User: The target is SRP54-type proteins GTP-binding domain-containing protein, from Pasteurellaceae.

Target sequence: MNKQIIVLFGSSGRGKTTTLKKLIEELKTKSEFLFMGYVDEYNDSRVDVIALFKHQESDTIIGISTAGDIQSIIKKRIGSILIEKYKCKIIFTASRTKGKTCYELDSLAEKHNYSLNWIEKLYRTYDPIKNLIGVKNNSHLDNITKIEVKYLLDYLSNYTLK

Starting nanobody, numbered sequentially: EVQLVESGGGLVQPGGSLRLSCAASGFTFSESPMSWVRQAPGKGLEWVATIWPSGKSIDYVDSVKGRFTISRDNAKKSLYLQMNSLRAEDTAVYYCAALDPSSSDSMTAKVYRGQGTLVTVSS

Predicted structure:
Amino acid sequence: MNKQIIVLFGSSGRGKTTTLKKLIEELKTKSEFLFMGYVDEYNDSRVDVIALFKHQESDTIIGISTAGDIQSIIKKRIGSILIEKYKCKIIFTASRTKGKTCYELDSLAEKHNYSLNWIEKLYRTYDPIKNLIGVKNNSHLDNITKIEVKYLLDYLSNYTLK
Amino acid sequence: EVQLVESGGGLVQPGGSLRLSCAASGFTFSESPMSWVRQAPGKGLEWVATIWPSGKSIDYVDSVKGRFTISRDNAKKSLYLQMNSLRAEDTAVYYCAALDPSSSDSMTAKVYRGQGTLVTVSS
Repeated sequence: MNKQIIVLFGSSGRGKTTTLKKLIEELKTKSEFLFMGYVDEYNDSRVDVIALFKHQESDTIIGISTAGDIQSIIKKRIGSILIEKYKCKIIFTASRTKGKTCYELDSLAEKHNYSLNWIEKLYRTYDPIKNLIGVKNNSHLDNITKIEVKYLLDYLSNYTLK
Repeated sequence: EVQLVESGGGLVQPGGSLRLSCAASGFTFSESPMSWVRQAPGKGLEWVATIWPSGKSIDYVDSVKGRFTISRDNAKKSLYLQMNSLRAEDTAVYYCAALDPSSSDSMTAKVYRGQGTLVTVSS
């Protein structure tokens, strides 16, 4: 099993954190994964978290960081915590579409021999109820998030853990 | 050489209380996140609670929130689970689990699990 970083990328505000939080909650319900806790030592609000799971069959540690819009967040959460401290073989993170967060992920993956797998955040600005382009519809965005979580679960099962 | 030894299980009536303990050795307990997990008869493993090395980052599964309290004593290398208001659904073998990030021989951090202690909640 190769080491992998799976990057959910997109512009700020596209719901990357929400999708990754829902992935964490779905993994908690599956007996194949043992939740090992949130790494966050400083904040009870849990706005952005780092979650650790053990995949029971492969004995693999999976790390999920819900934040990734700033280079220093990538350095600390992915580099220092998930790669160096907890030695996760499979890492999920967020990133911007371009710029310093992408550069940092490329650098970490090269340094530590991770494959980078980029998955674009789904986002729709059309409101079918109001028939307006560019107007947010929270119910519709929630449905998109559910589809994305199912895709990420399938990706994990069929591409990374096999 | 790593050992996790659970104790404190037993038979208790609904609404009763038990305190589980886990004695740890053979790894750096003070640097390890510690968890309780349980397995009901015929079911898969269910995560119950996790406590981080500082003792301040604590998480519980929703079904036990407000009833169970996880704690740790780093000096005694011991993990505890105070279980109050017990229900029949809490019947399970309870395991202590440790995430040890300091193993240098592994491409990933090691997870250790004890042999478990049986909790039976029955009238």

Nothing here is measured; all structures and binding effects are predictions.

Real talk, is W52H with P101D and T108E bad news for binding?

Advisor: Yes, predicted binding suffers badly. In the parent sequence, W52 lies against target G37, Y38, V39 and L52, while P101 meets target Y86 and K87. T108 makes little contact. The mutant cannot be placed reliably, and no single swap can take the blame.

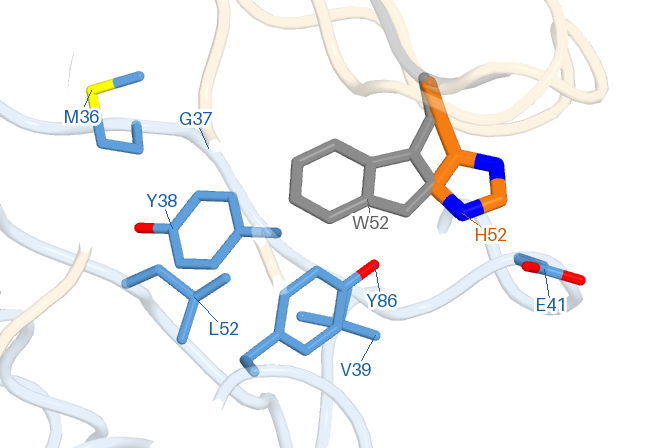
W52H overlaid on the parent pose near target Y38 and L52, with the old side chain gray, the new orange and target residues blue. In every panel, a dashed line is a polar contact in that particular model; the text goes by what most predictions agree on, which may be fewer bonds.

User: What does L99Y do to affinity?

Advisor: It lowers predicted affinity. In CDR3, tyrosine keeps leucine's contacts with target M36 and Y86, adding target I61 and a hydrogen bond to Y86's backbone. These gains don't explain the decline.

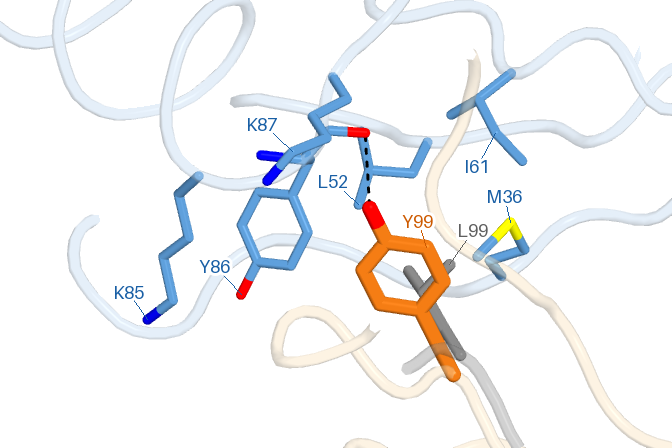
L99Y beside target M36, I61 and Y86.

User: True or false: P33W, P101Y and M107V together would cost some binding.

Advisor: True, the predicted loss is large. P33 and M107 only graze the target, whereas P101 rests on target Y86. No credible pose emerges; two new aromatic rings may crowd the interface, but neither is isolated.

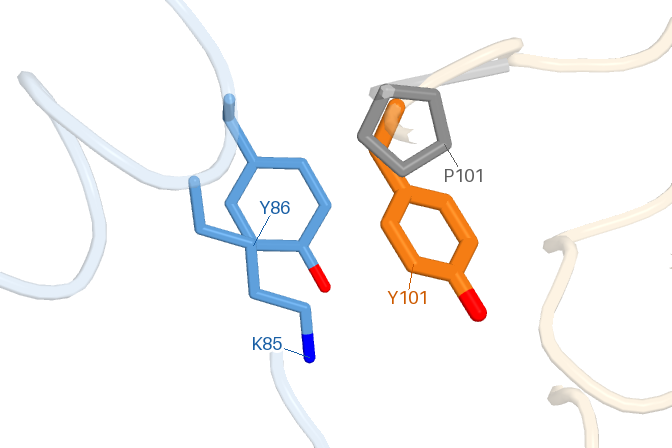
P101Y beside target K85 and Y86.

User: Is D59S bad news for binding?

Advisor: Yes, modelled binding suffers. In CDR2, D59 touches target Y38 and forms a salt bridge with target R46. Short, neutral serine loses the bridge and hardly reaches Y38, which probably hurts. Binder L99 also loses target M36.

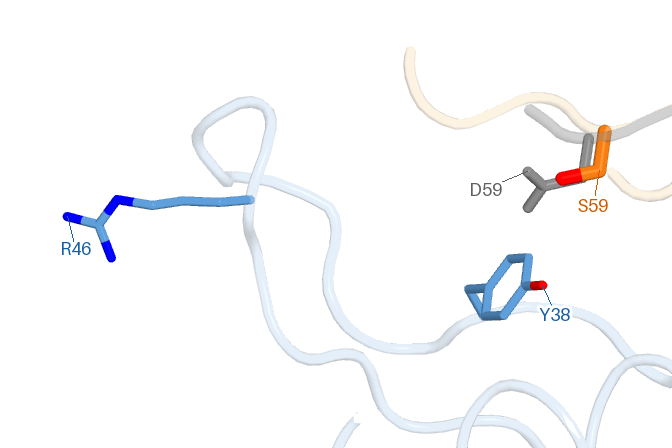
D59S beside target Y38 and R46.

User: What does V111I do to affinity?

Advisor: It lowers computed affinity. This CDR3 position keeps target M36 and K54 and adds I61, but binder L99 loses M36. The extra carbon may disturb the neighboring packing.

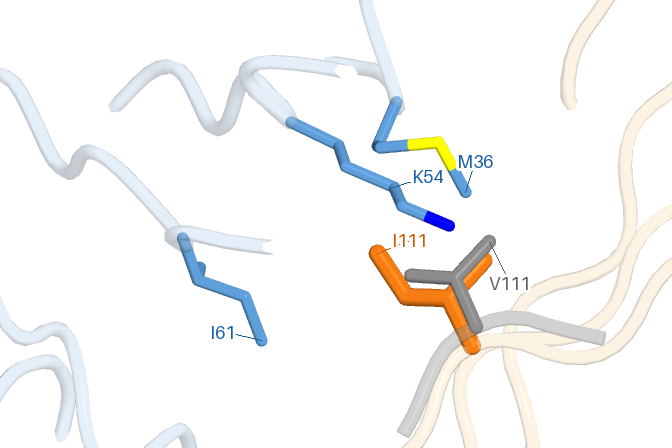
V111I among target M36, K54 and I61.

User: True or false: P101W would cost some binding.

Advisor: True, binding is predicted to fall. Tryptophan keeps target Y86, reaches M36 and L52, and trades the hydrogen bond with target K87 for one to Y86's backbone. CDR2 gains hydrogen bonds too, but binder L99 loses target Y86 and binder V111 loses target M36. The big ring may displace its CDR3 neighbors.

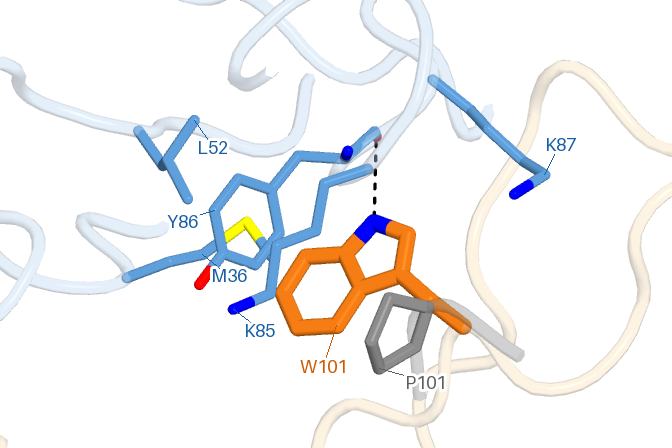
P101W near target M36, L52 and Y86.

User: Real talk, are S103P, M107D and T108S bad news?

Advisor: No, good news: predicted binding rises, and all three enter the parent sequence. These CDR3 positions only skim the target around K87 beforehand. Afterward, D107 and S108 still do, and P103 has no lasting contact. The contacts neither explain the gain nor single out a swap.

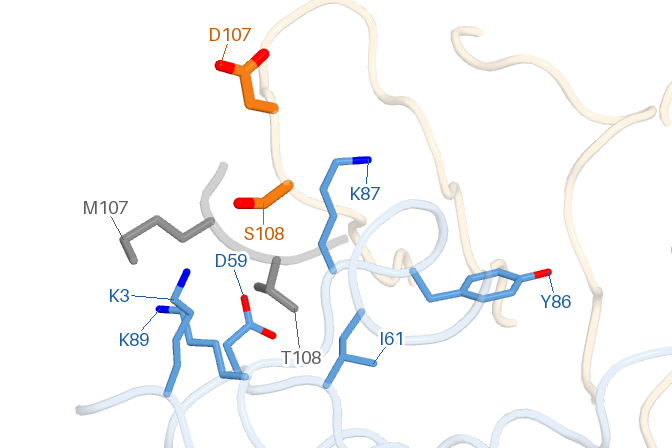
T108S and M107D near target K87 and K89.

User: What does T50M do to affinity?

Advisor: It sharply lowers predicted affinity. T50 in CDR2 sits against target M36 and G37, and the mutant has no dependable pose. Methionine is probably too long for a spot so near the target's backbone.

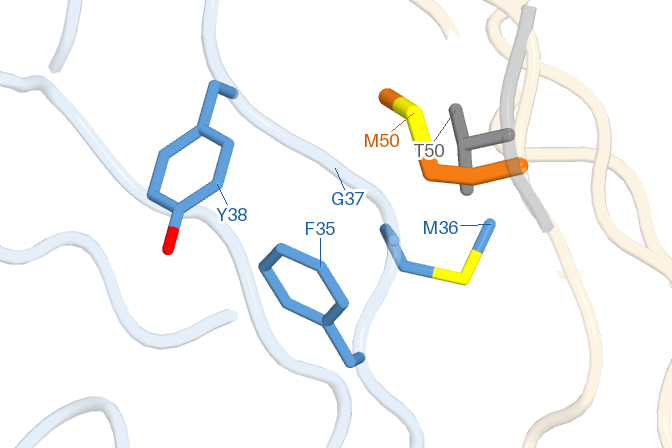
T50M beside target M36 and G37.

User: True or false: S35L, S57A and L99G would cost some binding.

Advisor: True, a great deal in the model. S35 brushes target F35 and M36, S57 touches target D40 and hydrogen-bonds to N43, and L99 covers target M36 and Y86. The mutant's placement is uncertain. Added bulk, a missing hydroxyl or lost hydrophobic packing could each contribute.

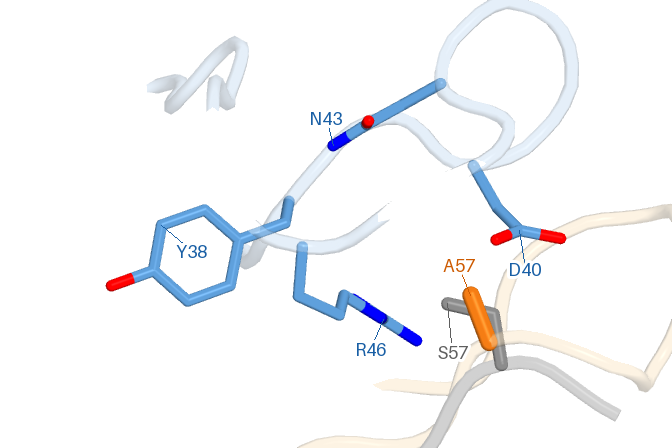
S57A near target D40 and N43.

User: Is P53V bad news for binding?

Advisor: No, modelled binding rises, and the swap joins the parent sequence. Neither residue holds a target contact, but binder S35 and T50 gain hydrogen bonds to target F35's backbone, and framework W47 reaches target K28. Removing proline's constraint may let CDR2 settle differently.

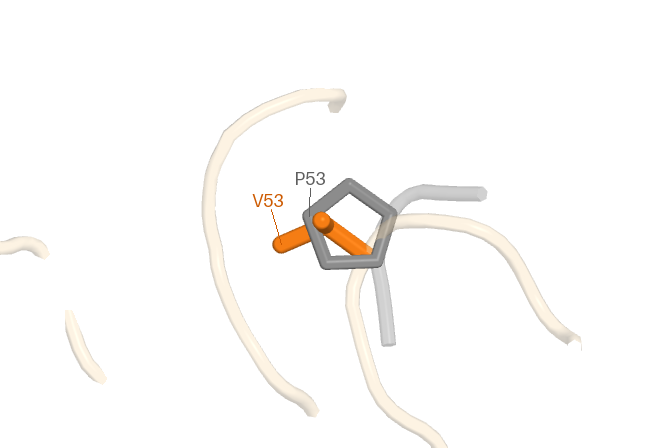
P53V, with no target residue close enough to draw.

User: What do W52H, P101N and A109M do to affinity?

Advisor: They lower expected affinity greatly, leaving no trustworthy pose. In the parent sequence, W52 spans target M36 through D40, plus L52 and Y86. P101 holds target Y86 and K87, while A109 is peripheral. The swaps' effects can't be separated.

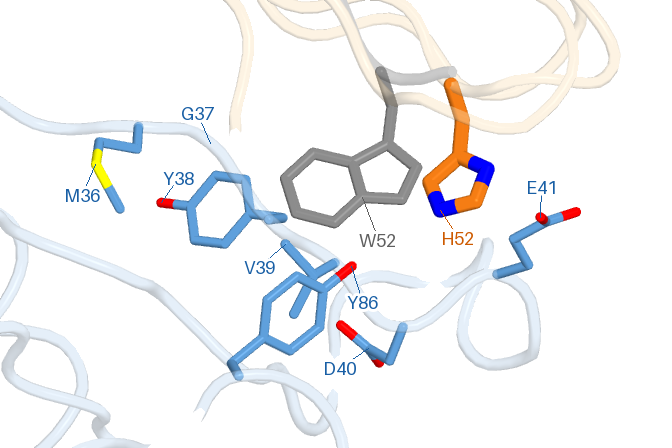
W52H near target Y38, D40 and Y86.

User: True or false: W52S would cost some binding.

Advisor: False; it gains predicted binding and enters the parent sequence. Serine exchanges tryptophan's broad packing for a hydrogen bond to target D40. In CDR1, E31 gains a salt bridge with target K85, P33 meets target Y86, and S35 meets target M36. Binder T50 loses its hydrogen bond, and binder S57 and D59 release target R46. The smaller residue may let CDR1 move closer.

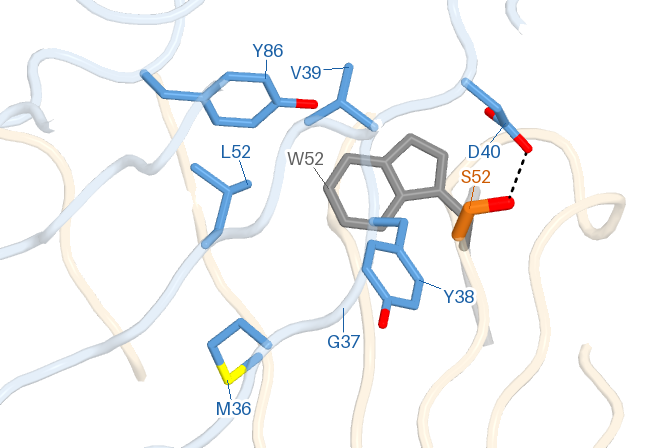
W52S near target Y38, D40 and L52.

User: Real talk, is S102D bad news?

Advisor: No, it's neutral news: predicted binding is about the same. Either residue only grazes target K87, so the added charge finds no salt bridge. The parent sequence keeps S102.

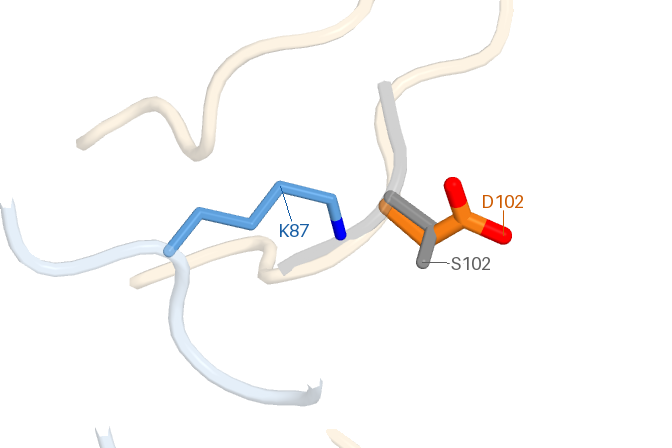
S102D beside target K87.

User: What do S35T, L99Q and P101N do to affinity?

Advisor: They lower computed affinity. T35 hydrogen-bonds to the backbone of target M36 as well as F35. Q99 bonds to target Y86's backbone but gives up leucine's packing against target M36, L52 and I61. N101 gains target K85 and loses the K87 bond. Binder A97 also loses target M36. Thinner hydrophobic packing is a plausible cause, though no swap is isolated.

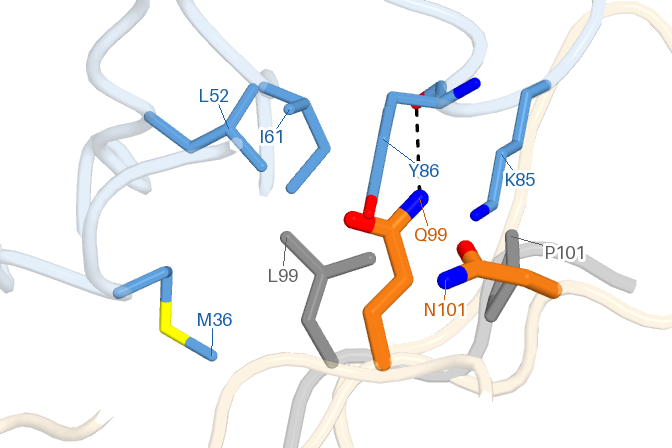
L99Q and P101N near target M36, I61 and Y86.

User: True or false: V111Y would cost some binding.

Advisor: True, predicted binding drops steeply. Tyrosine keeps target M36 and K54 and adds L34, but binder E31 loses its salt bridge, binder S57 a hydrogen bond to target D40, and binder A97 its contact with target M36. The ring may push the nanobody out of position.

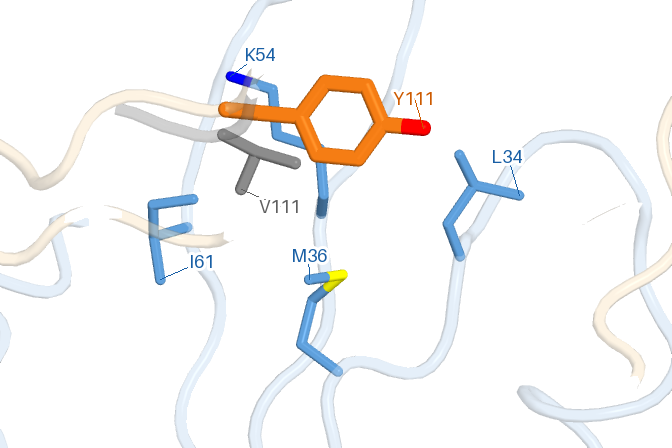
V111Y among target L34, M36 and K54.

User: Is S57N bad news for binding?

Advisor: No, modelled binding holds about steady. Asparagine keeps a hydrogen bond to target D40 and adds packing against Y38, perhaps offsetting the loss of its backbone bond to D40 and binder E31's salt bridge. The parent sequence keeps S57.

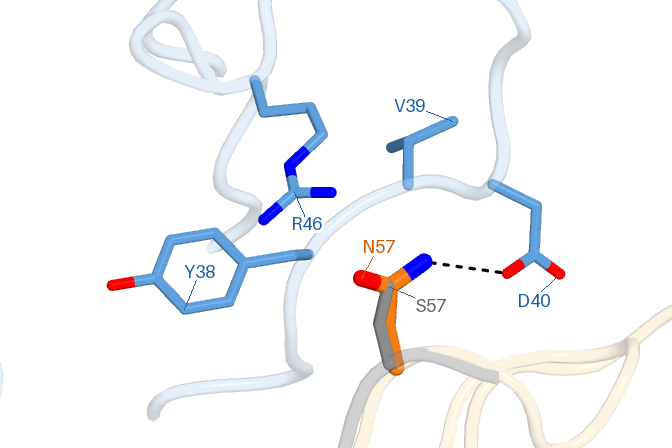
S57N beside target Y38 and D40.

User: What does V111S do to affinity?

Advisor: It lowers predicted affinity. Serine hydrogen-bonds to target K54 but loses target M36, as does binder S35. Binder E31's salt bridge and one bond from binder S57 to target D40 also go. Valine's compact, nonpolar shape seems to fit here best.

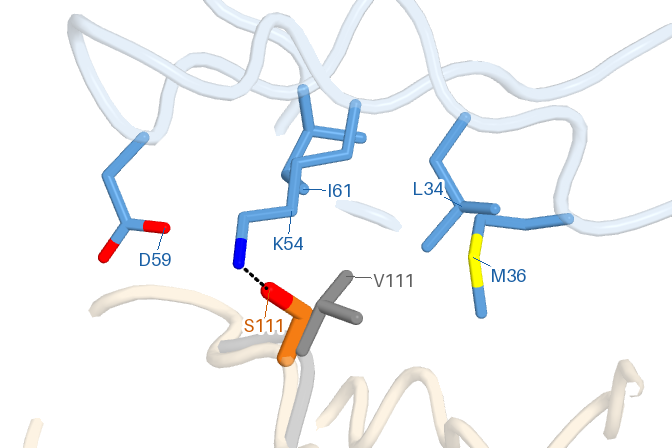
V111S near target M36 and K54.

User: Which design comes out best, and what does this target want?

Advisor: The best carries W52S, P53V, S103P, M107D and T108S, and is predicted to bind far better than the start.

Its sequence: EVQLVESGGGLVQPGGSLRLSCAASGFTFSESPMSWVRQAPGKGLEWVATISVSGKSIDYVDSVKGRFTISRDNAKKSLYLQMNSLRAEDTAVYYCAALDPSPSDSDSAKVYRGQGTLVTVSS

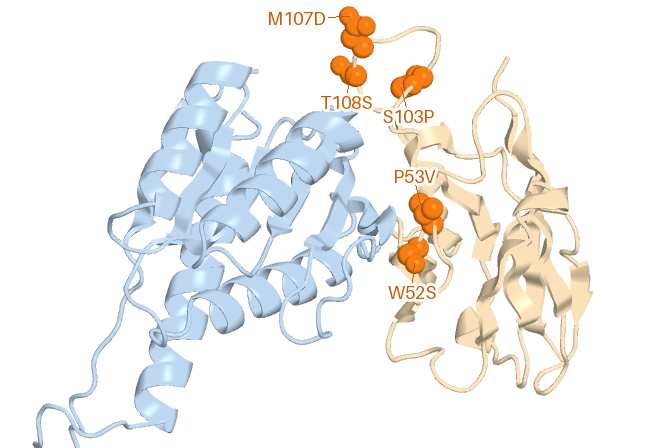
The final complex, with the target pale blue, the binder pale orange and side chains differing from the start as orange spheres.

The predictions favor modest nonpolar side chains in CDR3: L99 against target M36, L52, I61 and Y86, P101 against target Y86, and V111 against target M36 and K54. Framework V37 and W47 extend that packing to target L34 and F35.

Around this patch, they favor small polar residues: S35 and T50 along the target strand at F35, and S52, S54 and S57 hydrogen-bonding to target D40, with valine preferred over proline at binder position 53. The binder's acidic E31 and D59 pair with target K85 and K28, respectively.

They disfavor extra bulk at binder positions 50, 99, 101 and 111, and serine at 59 or 111. A side chain that adds contacts of its own can still lower predicted binding, often while its neighbors lose theirs.